# Antibody variants against the Hemolysin 4 lectin domain

The target is the ricin B-type lectin domain of Hemolysin 4 from Aeromonas salmonicida.

Target sequence: RPVNLQLGGFDNRCLSAGAEHGLSAVTCDETSAAQSFIYDQYGRYVSALDTRRCLDGNNLGQLQSCRLSLGQRWEWKADSDALSNLSAHQLL

Starting antibody Fv, numbered sequentially along each chain: VH: QVQLVQSGAEVKKPGSSVKVSCKASGYTFTSHGISWVRQAPGQGLEWIGGIILRSGKINYNAKFQGRVTITVDKSTTTAYMELSSLRSEDTAVYFCARLPFGLFPLLMNVWGQGTTVTVSS VL: DIQMTQSPSSLSASVGDRVTITCKASQSINSYLAWYQQKPGKAPKFLIYAASILESGVPDRFSGSGSGTDFTLTISSLQPEDFATYFCQQLFEYPITFGQGTKLEIK

Folding the sequences together gives this model.
Amino acid sequence: RPVNLQLGGFDNRCLSAGAEHGLSAVTCDETSAAQSFIYDQYGRYVSALDTRRCLDGNNLGQLQSCRLSLGQRWEWKADSDALSNLSAHQLL
Amino acid sequence: QVQLVQSGAEVKKPGSSVKVSCKASGYTFTSHGISWVRQAPGQGLEWIGGIILRSGKINYNAKFQGRVTITVDKSTTTAYMELSSLRSEDTAVYFCARLPFGLFPLLMNVWGQGTTVTVSS
Amino acid sequence: DIQMTQSPSSLSASVGDRVTITCKASQSINSYLAWYQQKPGKAPKFLIYAASILESGVPDRFSGSGSGTDFTLTISSLQPEDFATYFCQQLFEYPITFGQGTKLEIK
Repeated sequence: RPVNLQLGGFDNRCLSAGAEHGLSAVTCDETSAAQSFIYDQYGRYVSALDTRRCLDGNNLGQLQSCRLSLGQRWEWKADSDALSNLSAHQLL
Repeated sequence: QVQLVQSGAEVKKPGSSVKVSCKASGYTFTSHGISWVRQAPGQGLEWIGGIILRSGKINYNAKFQGRVTITVDKSTTTAYMELSSLRSEDTAVYFCARLPFGLFPLLMNVWGQGTTVTVSS
Repeated sequence: DIQMTQSPSSLSASVGDRVTITCKASQSINSYLAWYQQKPGKAPKFLIYAASILESGVPDRFSGSGSGTDFTLTISSLQPEDFATYFCQQLFEYPITFGQGTKLEIK
């Protein structure tokens, strides 16, 4: 159920939460809670380390408090090979 | 390990065409996109277009629409960019770059060495 | 189209100095911003994505910040190898666009 968010094409790099919910890209580790995320029913990637925190396209350097906003809703766009944030309007 | 190797320098006359190749190695060619960027002498970077290999989708900068064609040969893991109706202002170094997928599909994290194209009368 | 404007266009500095380069987007790009370093005769080298995340192997004297329209690249203590041209790129939408570049020269 929890997943790592791998950065495709970055030599086995995954998003990892650190101090003050700051995000960095580190070597993927399936056992690290800091790299574990849950994709919820609202389309958000919720931190397994702190379930009140979500991946937010408005600030990709730091996890934000979870809320129901377009900036925290993600979907995969096969045509563009993109994990697309609904507020970012990833274009093809 | 991951490498993009481009074809050699070209000198062209106005009105002709140039086709630059970009040979990829060290990764699964069809799982990534390829983008083309040029840089005129002393100038900044200008995006020409790119292809998402998994979907086959091609995006062109409108400035070059009608003059540029991007193609790939999957059997040789080589991408091509052809620019026609060349003018002196097309003189530049042309780069290919590999696009990642997922969060940052527009990022150019691996670049070819560049191909100098000189258009002179 | 999203226009990216860098400032300054050029900057002279000494080894050991702290420098800041700015990049401004014509509309919000959230945190979808990359920085590249380019030395003469070479292809650009990717440094930072998501405005603030360093690529592997990039020295920690480099840092990036910003969100929305205003972004900065900071080098906390210049080294001889840092003299180069720096470009920002928005990662938000097609067409892909770059800042015009900032040339960092030795004083």

All structures and binding effects described here come from computational prediction, not from measurement.

## Round 1: light isoleucine 53 to tryptophan, light glutamate 93 to asparagine

With these two mutations, predicted affinity is higher than for the starting design. Light Ile53, in CDR-L2, only grazes the target. The larger tryptophan lies against target Leu7, Leu15, Leu23, Ser24, Ala25 and Leu60 and hydrogen-bonds to the Leu23 backbone. An indole suits such a site, offering a broad nonpolar face and an NH donor.

In CDR-L3, light Asn93 trades glutamate's faint contact with target Leu91 for packing against Gln90. Tryptophan looks like the larger contributor, but the pairing cannot establish that. Both mutations carry forward in the incumbent, the best design so far.

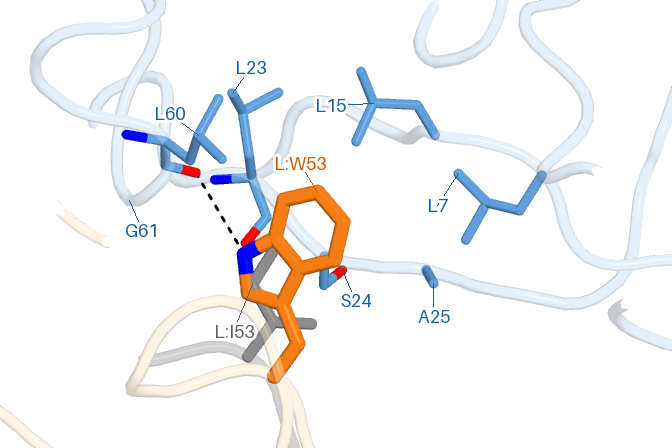
Light isoleucine 53 (gray) to tryptophan (orange), with target residues including Leu7, Leu15, Leu23 and Leu60 in blue. Only one of the repeated predictions is pictured each time, with dashes for its possible hydrogen bonds; the text goes by what most predictions agree on, which may be fewer bonds.

## Round 2: heavy leucine 103 to phenylalanine, light tryptophan 53 to isoleucine

This variant underperforms the incumbent in silico by a wide margin and is set aside. Heavy Leu103, in CDR-H3, rests on target Trp74 and Leu83. Phenylalanine keeps both and also reaches target Leu5, Leu7, Leu15 and Leu55. Meanwhile, light Ile53 gives up the tryptophan's packing and hydrogen bond. The extra phenylalanine contacts apparently cannot compensate, although their own effect is unknown.

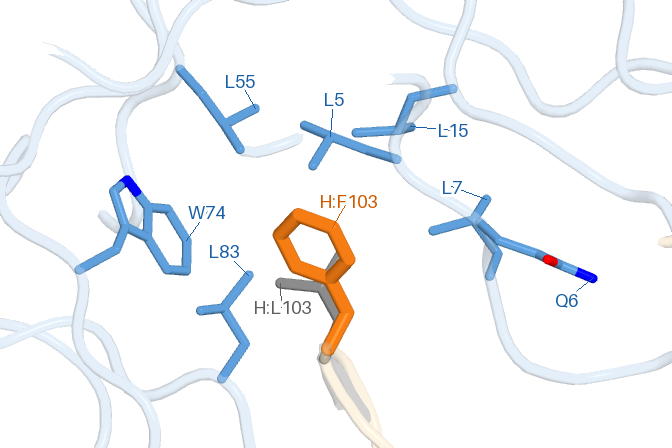
Heavy leucine 103 to phenylalanine, among target Leu5, Leu7, Leu15, Leu55, Trp74 and Leu83.

## Round 3: heavy phenylalanine 101 to asparagine, light asparagine 93 to isoleucine

Predicted affinity is essentially unchanged, so the incumbent stays. At heavy 101 in CDR-H3, asparagine preserves the packing against target Gly8 and Asp81 and the main-chain hydrogen bond with Gly8, which suggests that the aromatic ring is dispensable. Light Ile93 largely withdraws from target Gln90, but light Phe92 takes up that contact, and heavy Lys57 gains a salt bridge to target Asp79. These gains may offset the losses.

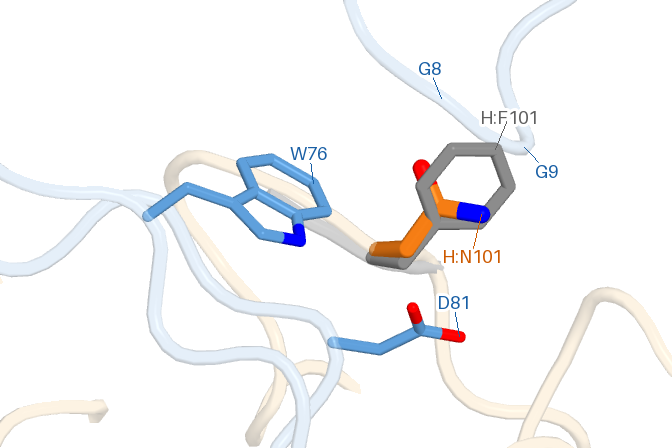
Heavy phenylalanine 101 to asparagine, near target Gly8, Gly9, Trp76 and Asp81.

## Round 4: heavy histidine 32 to leucine, heavy asparagine 59 to aspartate

The pair is computed to be about neutral, and neither mutation is kept. In CDR-H1, heavy Leu32 sits against target Gly9 just as histidine does. In CDR-H2, heavy Asn59 only brushes target Leu92, and aspartate finds no lasting partner. Preserving one contact while losing a marginal one is consistent with little change.

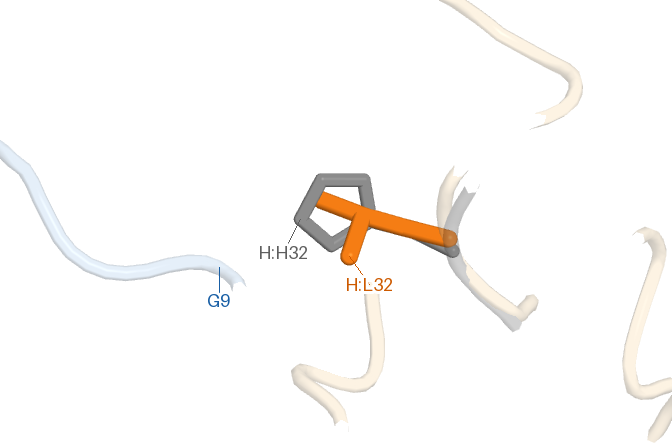
Heavy histidine 32 to leucine, beside target Gly9.

## Round 5: light tyrosine 32 to leucine, light tryptophan 53 to isoleucine

Predicted affinity is far lower, and the incumbent stands. Light Tyr32, in CDR-L1, packs against target Leu60 and His89, whereas leucine scarcely reaches Leu60. Light Ile53 again loosens the contact with the target's leucine-rich patch, and light Asn30 loses its hydrogen bond to target Asn58. Both replaced rings border target Leu60, so removing them together probably leaves that surface poorly covered.

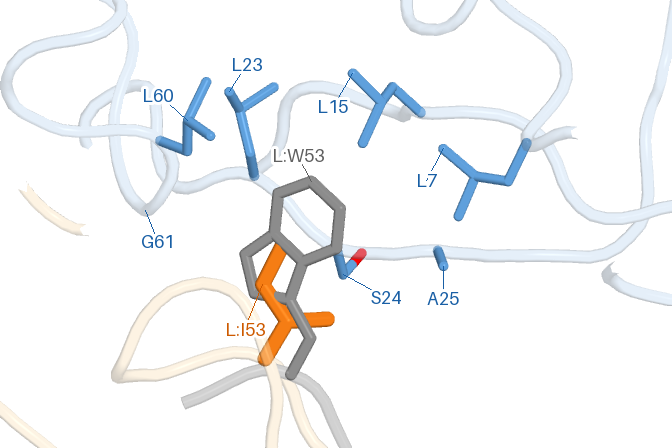
Light tryptophan 53 to isoleucine, facing target Leu7, Leu15, Leu23 and Leu60.

## Round 6: light tyrosine 32 to serine, light asparagine 93 to isoleucine

This combination is computed to be unfavorable and is dropped. Neither new residue holds a steady contact, so the tyrosine's packing against target Leu60 and His89 disappears, along with the asparagine's against Gln90. Because light Ile93 is tolerated alongside a different mutation in round 3, the likelier cause is serine, which is too short to replace the ring.

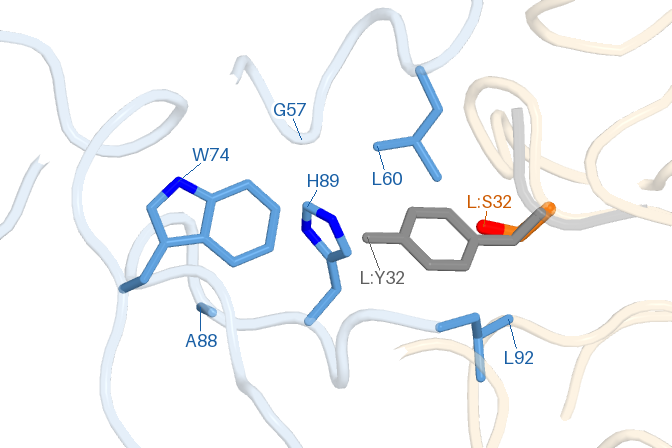
Light tyrosine 32 to serine, with target Leu60, Ala88 and His89 among the residues shown.

## Round 7: heavy proline 105 to serine, light tryptophan 53 to isoleucine

In silico, the variant greatly underperforms the incumbent, which remains. Heavy Pro105, in CDR-H3, contacts target Ala82 and Leu91. Serine keeps Ala82, loses Leu91 and adds a hydrogen bond to target Gln90. Light Asn93 also gains a bond to the target Leu91 backbone. New hydrogen bonds often yield little because they replace bonds to water, and here they seem unable to make up for the missing light Trp53 contacts.

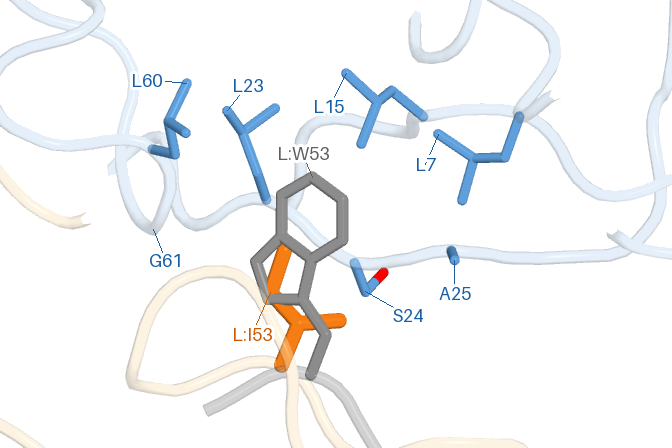
Light tryptophan 53 to isoleucine, alongside target Leu23, Ser24, Ala25 and Leu60.

## Round 8: heavy serine 31 to arginine, light tryptophan 53 to isoleucine

Predicted affinity is lower, and both mutations are discarded. Heavy 31, in CDR-H1, only skims target Asp81 as either serine or arginine, and no salt bridge forms. Light Ile53 once more leaves the leucine patch loosely covered, the probable source of the decline. The drop is smaller than in the other rounds that remove this tryptophan, a difference the contacts do not clearly explain.

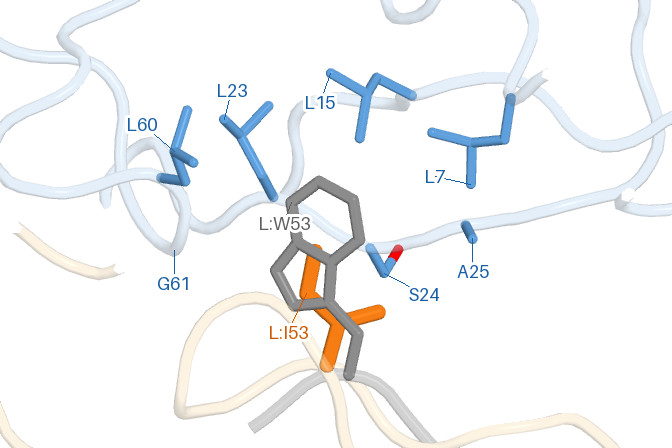
Light tryptophan 53 to isoleucine, shown with target Leu7, Leu15, Leu23 and Ala25.

## Round 9: light tyrosine 32 to asparagine, light phenylalanine 92 to tyrosine

Together these mutations underperform in silico, leaving the incumbent in place. Light Asn32 loses target His89 and keeps only a glancing contact with Leu60. In CDR-L3, light Tyr92 packs against target Gln90 instead of Ala88 and His89, while light Asn93 loses its own Gln90 contact. Either mutation could be responsible, but every variant lacking light Tyr32 has lower predicted affinity, which points to a useful role for its ring.

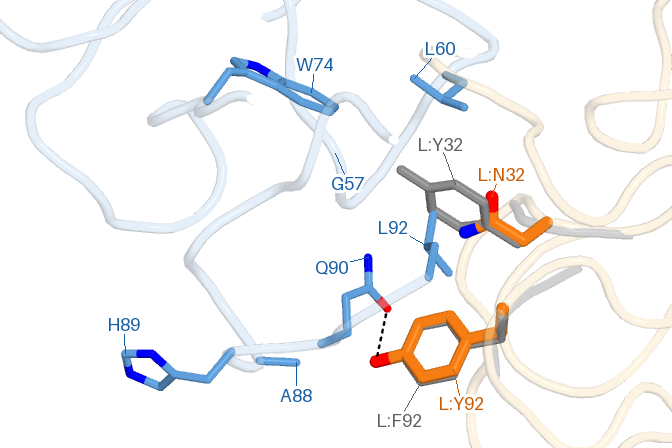
Light phenylalanine 92 to tyrosine and light tyrosine 32 to asparagine, near target Leu60, Ala88, His89 and Gln90.

## Round 10: heavy serine 55 to tyrosine, heavy phenylalanine 101 to proline

The change is computed to be unfavorable and is not adopted. Heavy Ser55, in CDR-H2, hydrogen-bonds to the backbone of target Asp79. Tyrosine spreads across target Ala78, Asp79 and Asp81 but forfeits that bond. Heavy Pro101, which has no backbone NH, stays against target Asp81 and loses the bond and packing with Gly8. Heavy Pro100 and Leu107 also release target Phe10. This round alone cannot tell which loss matters.

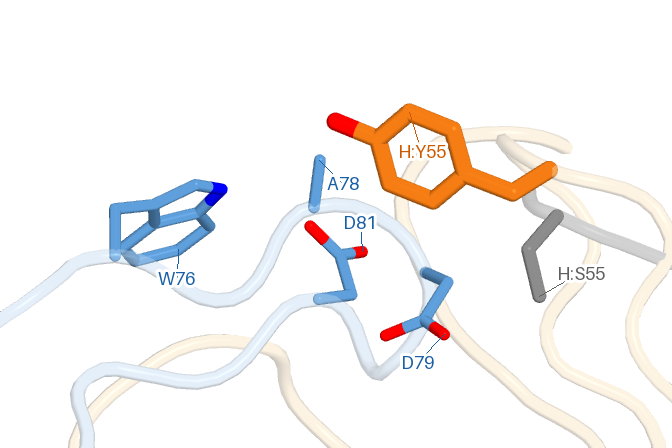
Heavy serine 55 to tyrosine, beside target Trp76, Ala78, Asp79 and Asp81.

## Round 11: heavy serine 31 to proline, heavy glycine 102 to alanine

Here predicted affinity is lower, so the incumbent holds. Heavy 31 remains at the fringe of target Asp81. Heavy Gly102, in CDR-H3, forms main-chain hydrogen bonds with target Asp81 and Leu83, and alanine retains them while adding contact with Trp76. However, heavy Ile52 loses target Ser80, and heavy Pro105 loses target Ala82. The added methyl may disturb a close fit, though proline could also strain CDR-H1.

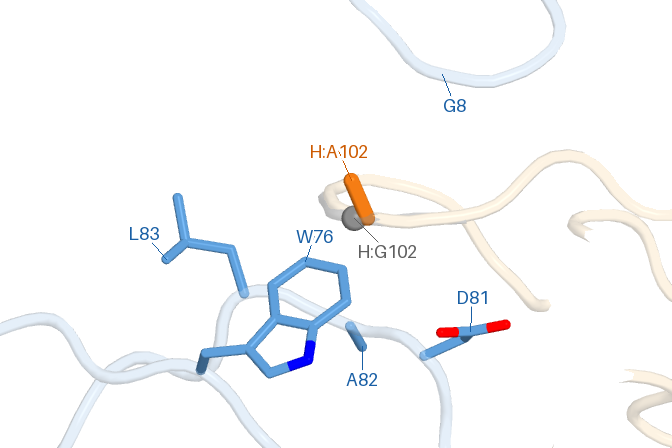
Heavy glycine 102 to alanine, next to target Trp76, Asp81, Ala82 and Leu83.

## Round 12: heavy serine 31 to aspartate, heavy phenylalanine 101 to proline

This variant outperforms the incumbent in silico and replaces it, carrying both mutations forward. The contacts offer no clear reason. Heavy Asp31 hardly reaches target Asp81, much like serine, and heavy Pro101 again keeps Asp81 while giving up target Gly8. Proline restricts backbone motion and might hold CDR-H3 in a suitable shape. Its presence here also makes heavy Tyr55 the likelier liability in round 10.

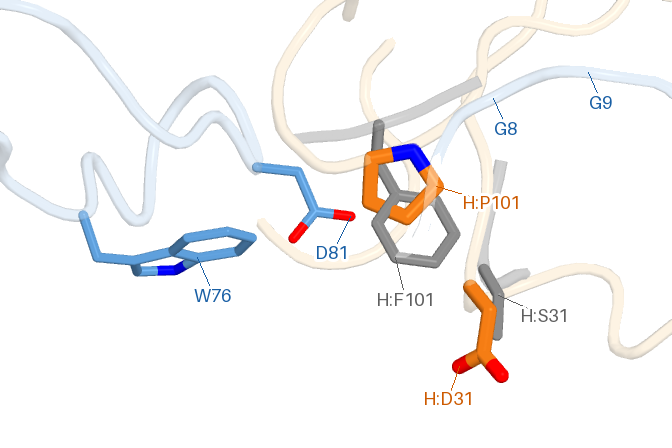
Heavy phenylalanine 101 to proline and heavy serine 31 to aspartate, with target Gly8, Gly9, Trp76 and Asp81.

## Round 13: heavy leucine 103 to valine, light tyrosine 49 to leucine

Against the new incumbent, predicted affinity is much lower, and the pair is rejected. The shorter heavy Val103 still meets target Leu83 but no longer reaches Trp74. Light Tyr49, a framework residue, has only marginal contacts with target Leu7, Arg13 and Ala25, while leucine here settles against Phe10. Losing the nonpolar contact with target Trp74 is the more plausible cost.

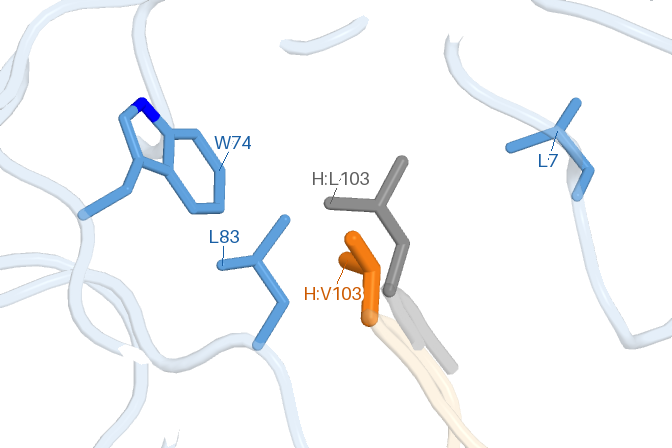
Heavy leucine 103 to valine, among target Leu7, Trp74 and Leu83.

## Round 14: heavy glycine 102 to phenylalanine, light asparagine 30 to histidine

These mutations are computed to be strongly unfavorable, and the incumbent is retained. Heavy Phe102 keeps the backbone bonds to target Asp81 and Leu83 and adds packing against Gln6 and Trp76. In CDR-L1, light His30 preserves asparagine's bond and packing with target Asn58 and adds Ala88. The contacts alone do not explain the decline. Read with round 11, it suggests that a side chain at heavy 102 crowds or strains the loop where it meets the target strand.

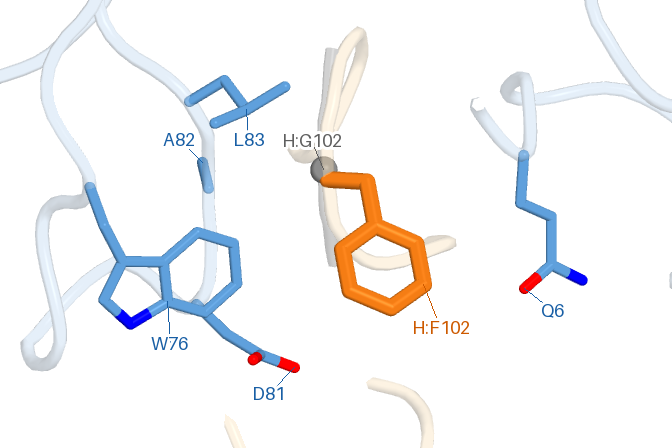
Heavy glycine 102 to phenylalanine, near target Gln6, Trp76, Asp81 and Leu83.

## Round 15: heavy aspartate 31 to serine, light tyrosine 49 to leucine

Predicted affinity is higher, and this variant becomes the incumbent. Both positions remain peripheral, with heavy Ser31 grazing target Asp81 and light Leu49 now grazing only target Leu7. Elsewhere, heavy Phe104 gains packing against Leu7, heavy Pro105 and Leu106 shift from target Leu91 to Leu92, and light Tyr94 leaves Leu91.

The smaller light 49 side chain may let CDR-H3 settle differently, and removing a negative charge near target Asp81 may also help. The result further implicates heavy Val103 in round 13 and suggests that heavy Asp31 is not essential to the gain in round 12.

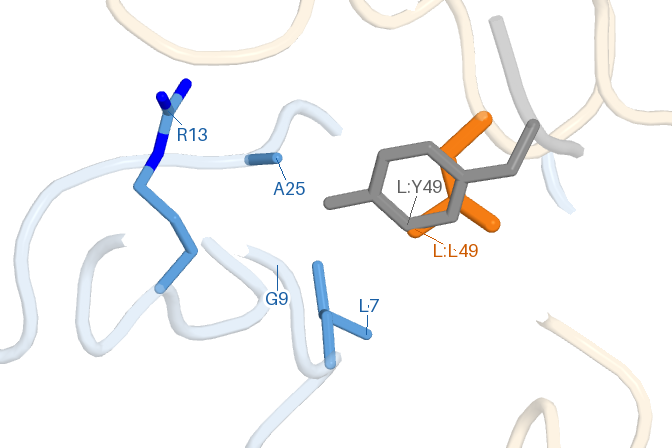
Light tyrosine 49 to leucine, with target Leu7, Gly9, Arg13 and Ala25.

## Round 16: heavy arginine 98 to alanine, heavy proline 100 to tyrosine

In silico, this CDR-H3 pair roughly matches the incumbent and is not carried forward. Heavy Arg98 has no persistent target contact in the incumbent, whereas alanine meets target Phe10. Heavy Tyr100 extends proline's contact with target Gly8 to Gly9 and Phe10, and heavy Val2, Tyr27 and His32 also gather around Phe10. The contacts do not reveal why this extra coverage brings no predicted benefit.

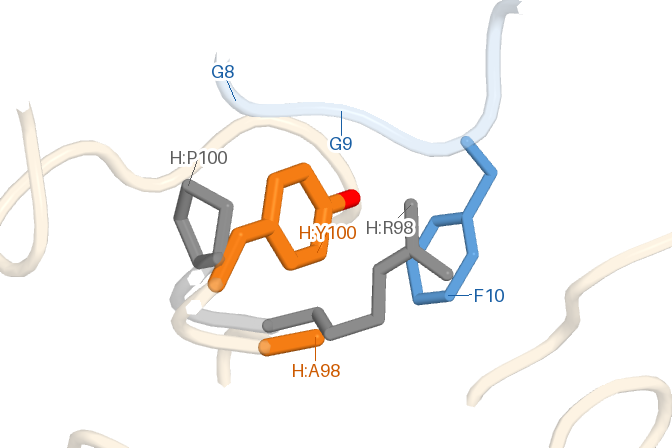
Heavy proline 100 to tyrosine and heavy arginine 98 to alanine, beside target Gly8, Gly9 and Phe10.

## The final design

The round 15 incumbent is the best overall, with far higher predicted affinity than the start and a confidently modelled interface. It carries heavy phenylalanine 101 to proline, light tyrosine 49 to leucine, light isoleucine 53 to tryptophan and light glutamate 93 to asparagine.

Final sequence: VH: QVQLVQSGAEVKKPGSSVKVSCKASGYTFTSHGISWVRQAPGQGLEWIGGIILRSGKINYNAKFQGRVTITVDKSTTTAYMELSSLRSEDTAVYFCARLPPGLFPLLMNVWGQGTTVTVSS VL: DIQMTQSPSSLSASVGDRVTITCKASQSINSYLAWYQQKPGKAPKFLILAASWLESGVPDRFSGSGSGTDFTLTISSLQPEDFATYFCQQLFNYPITFGQGTKLEIK

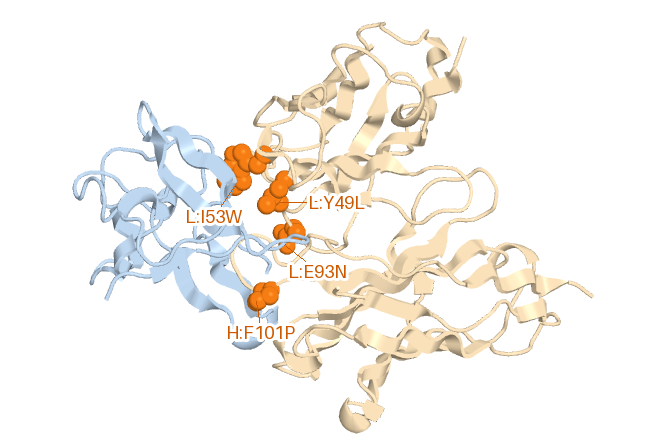
The final complex, with the target pale blue, the antibody pale orange and side chains that differ from the start as orange spheres.

## What this target wants from a binder

Because the mutations come in pairs, preferences at single positions are inferences. The predictions most consistently favor tryptophan at light 53, covering target Leu7, Leu15 and Leu23 and bonding to the Leu23 backbone. They also favor a tyrosine ring at light 32 against target Leu60, and a nonpolar side chain with leucine's reach at heavy 103 against target Trp74 and Leu83.

Along target Asp79 to Leu83, the favored designs use small residues that bond to the backbone: glycine at heavy 102 and serine at heavy 55. Heavy Ile52 packs nearby and heavy Arg54 forms a salt bridge with target Asp81, although neither is varied here. Heavy Pro101, light Leu49 and light Asn93 belong to the best predicted combination, with less certain individual roles.

The predictions argue against shrinking light 53, light 32 or heavy 103, and against enlarging heavy 102 or heavy 55. They show no clear reward for charge at heavy 31 or for extra packing around target Phe10. Overall, they favor large side chains over the target's nonpolar patches and small ones where the antibody approaches its backbone.